Scientist: The target is a bacterial RelE family toxin, from a toxin-antitoxin system.

Target sequence: MPRLEFSDRFADDLSRVTSCKVEANIYAALDNVEAFGEFGSRLIPDSILRVFGEGVRKMVVSPFGLIYTYYPEKDLVAIEALIGWRTAR

Starting minibinder: QMSFAEIAEKAKQAPDNFDAFAELLQQAYDVMDELFNEGEDVSDYLDTFFELFDILKKLYKSQ

Colleague: All structures and changes in binding here are computed predictions, with no measurement to confirm them.

Scientist: The first round makes F50N and Y60A in the binder's third helix. F50 lies against the target's N25, A28 and A29, and Y60 against target F36. What happens?

Colleague: Predicted affinity is about the same, so the starting design remains the running best. N50 hydrogen-bonds to target N32, while A60 hardly reaches target F36. The new bond may offset the lost packing, or neither ring may contribute much.

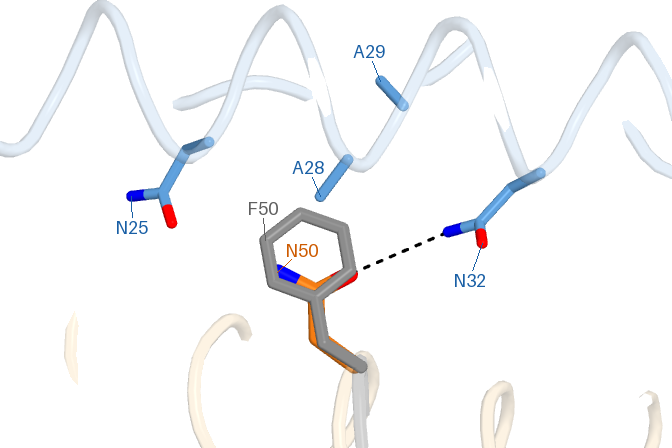
F50N beside target N25, A28, A29 and N32, with the old side chain gray, the new one orange and target residues blue. Dashes in these pictures mark polar contacts in a single prediction; the text goes by what most predictions agree on, which may be fewer bonds.

Scientist: What about E38D, in the second helix? The binder's E38 only grazes target R89.

Colleague: The prediction is essentially level, and the mutation is dropped. The shorter D38 has no lasting target contact, and binder M32 loses touch with target V60. Neither contact seems to matter much.

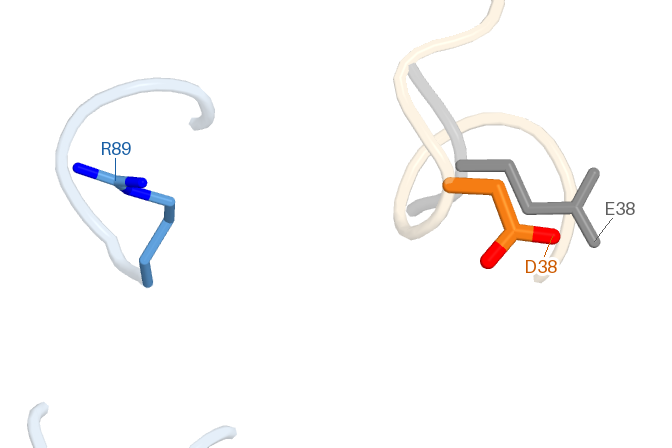
Binder E38D, shown with target R89.

Scientist: Next come F18W, L25F, D47S and F53W. On the target, F18 touches F36, L25 touches F39, D47 forms a salt bridge with K21, and F53 meets N32, F36 and F39.

Colleague: This version is predicted to bind more weakly and is discarded. W18 scarcely meets target F36, F25 stays on F39, W53 trades F39 for M59, and S47 loses the salt bridge. Binder Y29 and N37 also lose hydrogen bonds to target V60 and W85, respectively, so the larger rings may shift the whole fit.

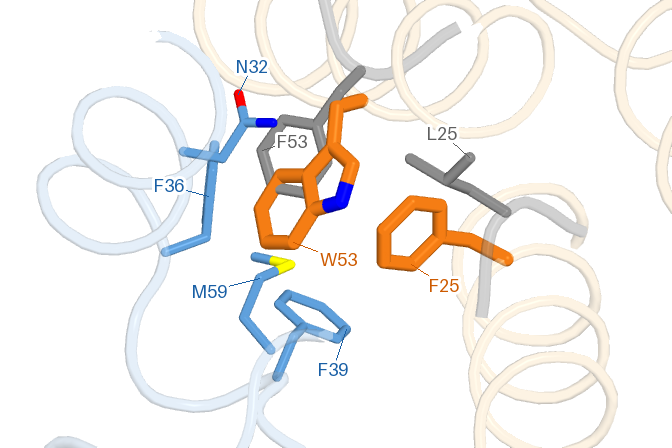
F53W and L25F beside target N32, F36, F39 and M59.

Scientist: And A22K alone? A22, in the second helix, makes no consistent contact with the target.

Colleague: It comes out ahead in the prediction and becomes the running best. K22 forms a salt bridge with target E38. Its length and positive charge probably let it use an acidic partner that alanine cannot reach.

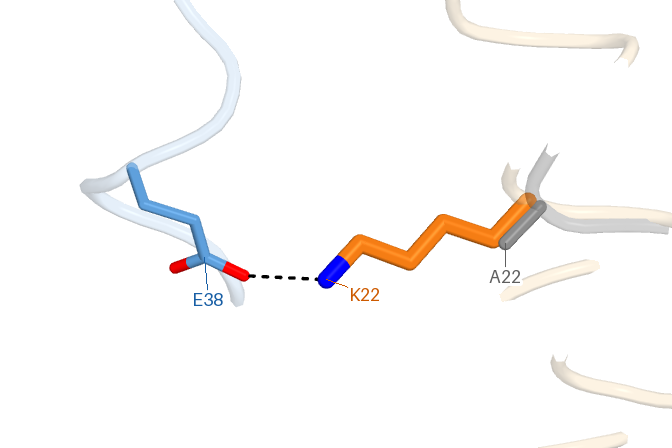
A22K beside target E38.

Scientist: Now E9A, N37D, F53M and Y60R. Binder E9 has no target partner. N37 hydrogen-bonds to target K58 and W85, F53 rests on target N32, F36 and F39, and Y60 leans on that same F36.

Colleague: Predicted affinity is higher, and all four carry forward. D37 forms a salt bridge with K58 while keeping the W85 bond. M53 keeps the ring's partners, R60 stays on F36 and adds a hydrogen bond to the backbone of target A35, and A9 remains out of contact. The new polar interactions are plausible causes, but this round cannot separate the mutations.

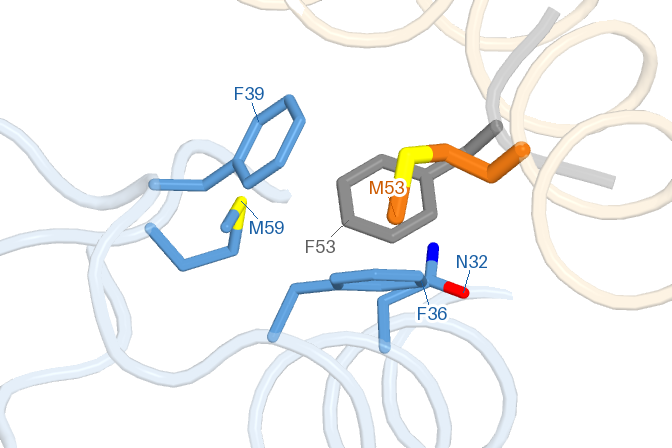
F53M among target N32, F36, F39 and M59.

Scientist: F50N returns, this time with E38R. Binder F50 covers target N25, A28 and A29, and binder E38 brushes target R89.

Colleague: The pair is expected to enhance affinity and joins the running best. N50 again hydrogen-bonds to target N32, while R38 finds no regular partner. Since F50N was neutral alongside Y60A, that companion may have masked a benefit, or the gain may depend on R38 or the intervening changes.

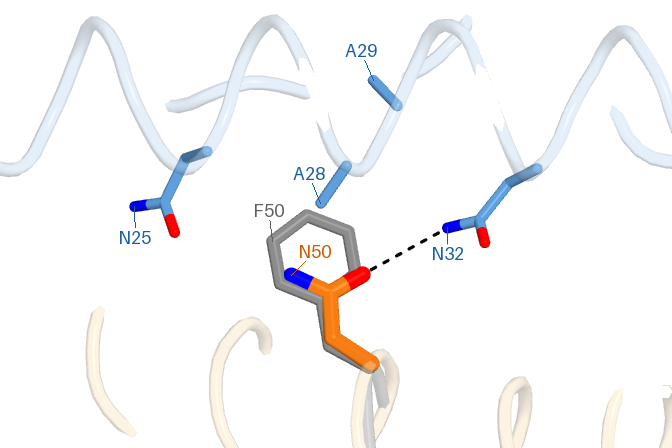
F50N with target N25, A28, A29 and N32.

Scientist: What does Q26Y do? Binder Q26 now both rests against target F39 and hydrogen-bonds to its backbone.

Colleague: It falls behind in the prediction, so Q26 stays. Tyrosine still touches F39 but lacks the backbone bond, and binder K22 loses its own contact with F39. A ring apparently cannot replace the well-placed amide.

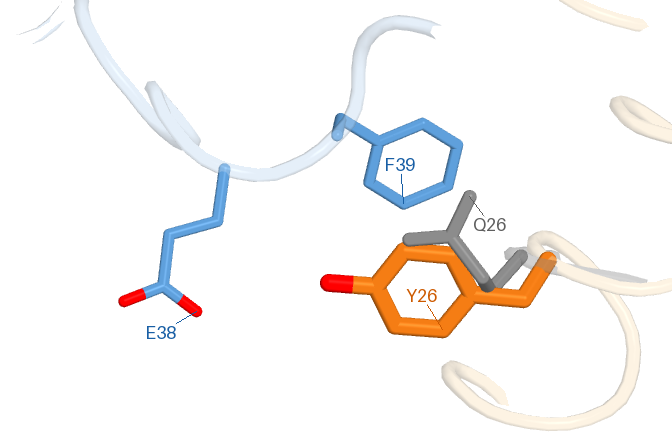
Q26Y beside target E38 and F39.

Scientist: Take F36Y, L46N, D47N and R60V together. The binder's F36 nestles among target V60, S62, P63, F64 and W85. L46 touches target N25 and V61, D47 pairs with target K21, and R60 engages target A35 and F36.

Colleague: Predicted affinity is far lower, and none is kept. Y36 hydrogen-bonds to the backbone of P63 and F64 but loses the packing against F64. N46 and N47 make only faint contact, with the K21 salt bridge gone, and V60 retains target F36 but loses A35. The new bonds probably cannot repay the lost nonpolar contact and charge pairing, though no single mutation can be blamed.

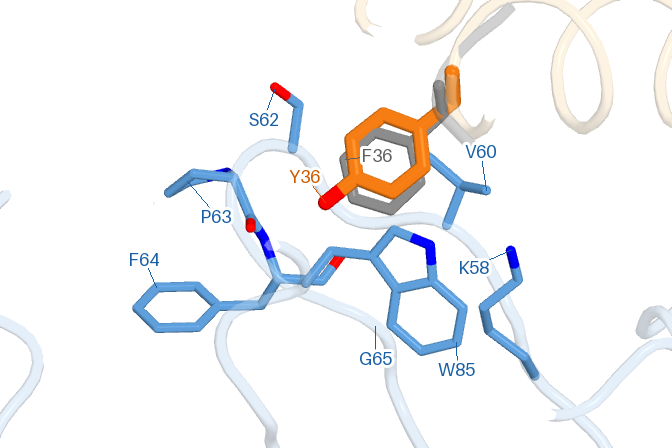
Binder F36Y among target K58, V60, S62, P63, F64, G65 and W85.

Scientist: How about D33E with D37Y? Both aspartates form salt bridges with target K58. D33 also hydrogen-bonds to target S41 and touches V60, and D37 bonds to target W85.

Colleague: They are predicted to destabilize the complex greatly, so both aspartates remain. E33 keeps the same partners. Y37 lies against K58 and hydrogen-bonds to it, but gives up the salt bridge and the W85 bond. That makes position 37 the likelier cause, although the longer E33 could add strain.

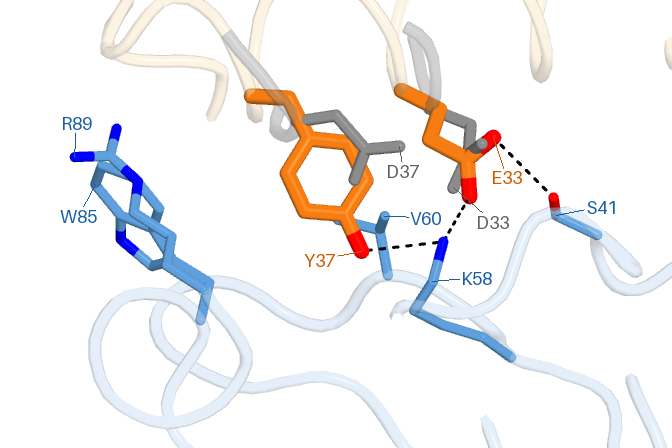
D33E and D37Y with target S41, K58, V60, W85 and R89.

Scientist: Then Q26D, again replacing the glutamine that touches target F39 and bonds to its backbone?

Colleague: That is expected to reduce affinity, and it is set aside. D26 barely reaches F39. Aspartate is shorter and has no amide to donate a hydrogen bond, which may explain the loss.

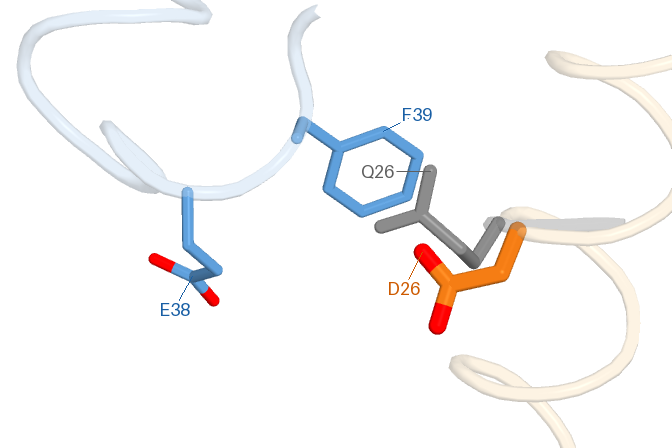
Q26D beside target E38 and F39.

Scientist: And S43G, in the third helix, where serine only skims target S62?

Colleague: The prediction hardly moves, and the running best stands. G43 has no persistent target contact, suggesting that the serine adds little.

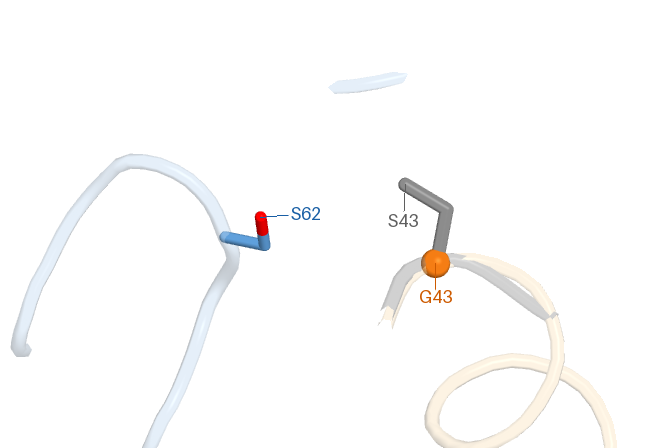
S43G near target S62.

Scientist: This round combines K10L, L24I, D37N and K61A. Of these binder residues, only D37 holds the target, through K58 and W85.

Colleague: The combination comes out behind in the prediction and is not adopted. N37 hydrogen-bonds to both partners but cannot form the salt bridge, and the other new residues stay off the target. This supports a negative charge at 37, although the others could affect the binder's fold.

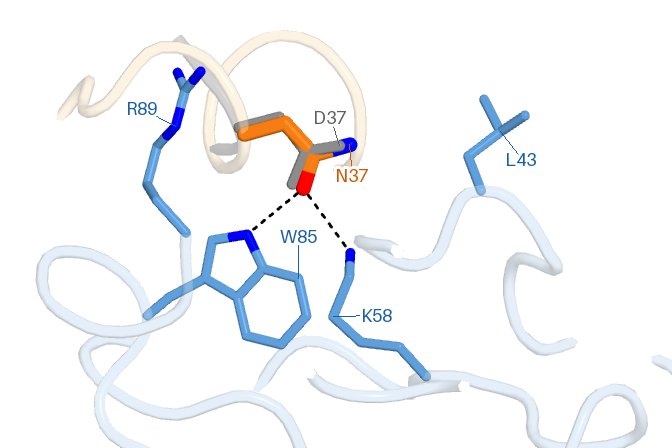
D37N with target L43, K58, W85 and R89.

Scientist: What of K57M? Binder K57 hydrogen-bonds to target N32 and lies along N32 and A35.

Colleague: Expected affinity is roughly unchanged, so lysine stays. Methionine loses the bond but touches target D31 as well as N32 and A35, so the added packing may compensate.

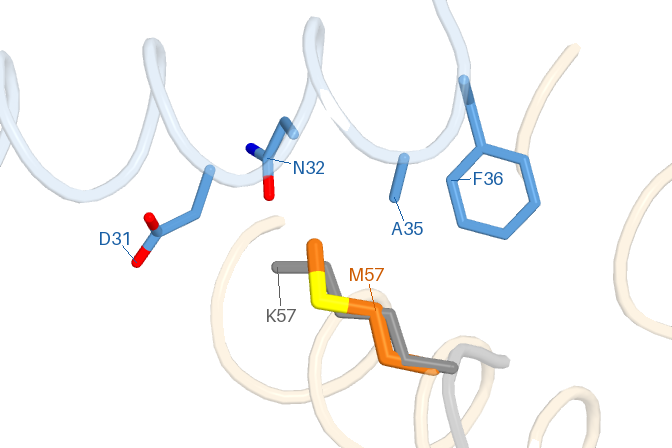
K57M beside target D31, N32, A35 and F36.

Scientist: Now Q1P, F18Y, Y29F and S43D. Q1 is off the interface, F18 touches target F36, and S43 grazes target S62. Y29 lies over target F39, G40, M59 and V60, hydrogen-bonding to the backbone of K58 and V60.

Colleague: This design is predicted to bind more tightly and becomes the running best. F29 loses the hydroxyl's bonds but keeps the ring's contacts and adds target S41. D43 hydrogen-bonds to S62, Y18 only brushes F36, and P1 stays clear of the target. The S62 bond may help, and the old hydroxyl may have cost as much to bury as its bonds returned, but the credit cannot be assigned.

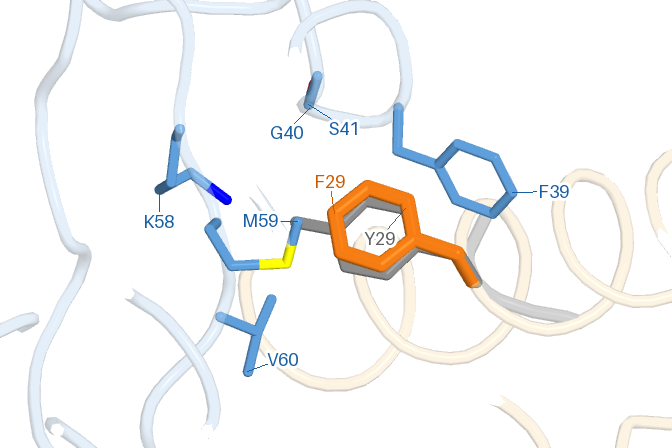
Y29F among target F39, G40, S41, K58, M59 and V60.

Scientist: Next are K22A, F29Y, R38Q and R60E. K22 pairs with target E38 and touches target F36 and F39. F29 spans target F39 to S41, M59 and V60, R38 has no partner, and R60 bonds to target A35 while touching F36.

Colleague: The set lands far behind in the prediction and is rejected. A22 loses the salt bridge, E60 loses the A35 backbone bond, and Q38 remains out of contact. Y29 regains its backbone bonds without rescuing the design. The loss at 22 probably matters, since A22K helped alone, and reversing the charge at 60 may add to it.

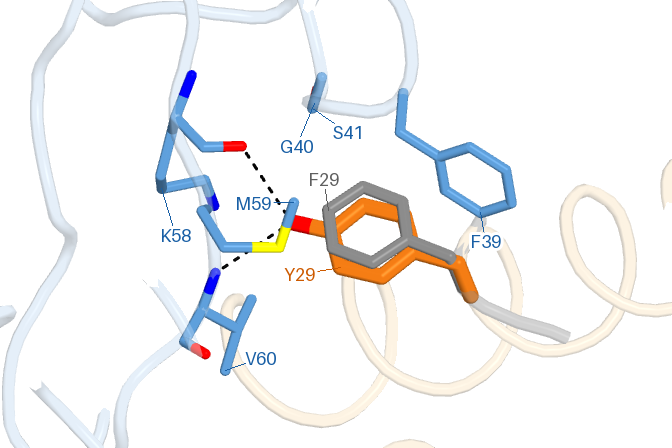
F29Y among target F39, G40, S41, K58, M59 and V60.

Scientist: What about Q26F with R38I? Q26 still has its packing and backbone bond with target F39, and R38 has no stable contact.

Colleague: Modelled affinity is lower, so neither carries forward. F26 touches target E38 and F39 without the hydrogen bond, I38 stays off the target, and binder F29 loses target V60. Every replacement at 26 loses that bond and fares worse, which suggests that it matters.

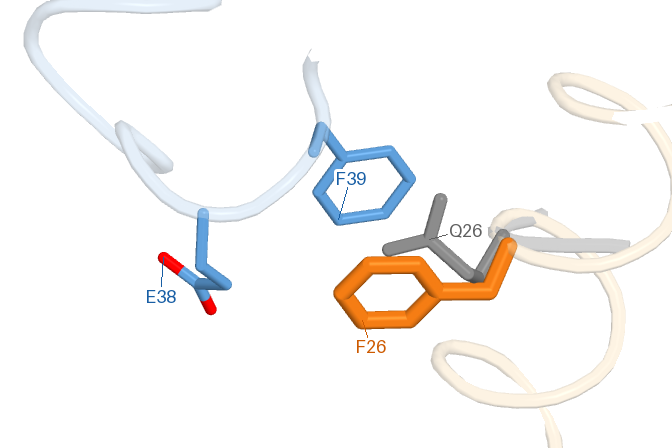
Q26F beside target E38 and F39.

Scientist: And F36L, D37T, D43L and R60A? Binder F36 sits among target V60, S62, P63, F64 and W85. On the target, D37 holds K58 and W85, D43 bonds to S62, and R60 engages A35 and F36.

Colleague: Binding is predicted to be much weaker, leaving the running best in place. L36 keeps only V60 and W85, T37 and A60 have just glancing contacts, and L43 exchanges the S62 bond for contact with target K21. Poorer filling around position 36 and the lost polar interactions probably act together.

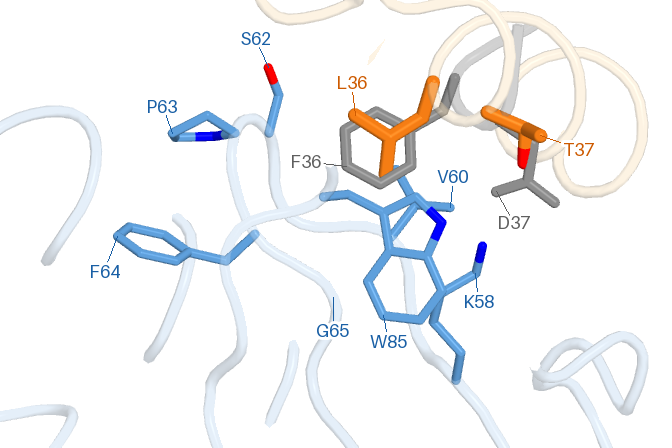
Binder F36L and D37T with target K58, V60, S62, P63, F64, G65 and W85.

Scientist: Which design is best overall?

Colleague: The one from round fourteen, carrying Q1P, E9A, F18Y, A22K, Y29F, N37D, E38R, S43D, F50N, F53M and Y60R. It is predicted to bind far more tightly than the start, and its interface is modelled with confidence.

Final sequence: PMSFAEIAAKAKQAPDNYDAFKELLQQAFDVMDELFDRGEDVDDYLDTFNELMDILKKLRKSQ

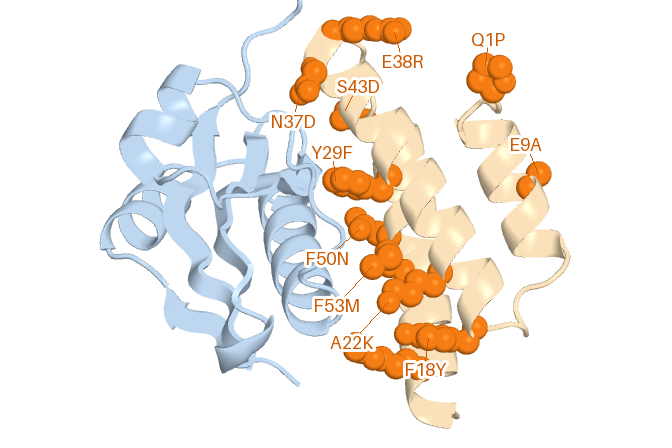
The whole final complex, with the target pale blue, the binder pale orange and side chains that differ from the start as orange spheres.

Scientist: So what does this target want from a binder?

Colleague: The predictions favor nonpolar packing flanked by well-matched polar groups. On the binder's second helix, that means phenylalanines at 29 and 36 around target V60, and leucine at 25 against target F39. Lysine at 22 pairs with target E38, glutamine at 26 bonds to the F39 backbone, and aspartates at 33 and 37 pair with target K58. The evidence is cleanest at 22 and 26, which were changed alone.

On the third helix, the favored design places L46 against target V61, and F49, M53 and L56 on the aromatic patch formed by target F36 and F39. Binder D43, D47, N50 and R60 engage target S62, K21, N32 and the A35 backbone, respectively, though their value is inferred from combined mutations. Position 57 accepts lysine or methionine.

The predictions argue against replacing Q26 with a ring or aspartate, and against removing the charges at 22, 37 or 47. Combinations that crowd larger rings onto the target's aromatic patch, or exchange binder F36 for tyrosine or leucine, are also expected to reduce affinity.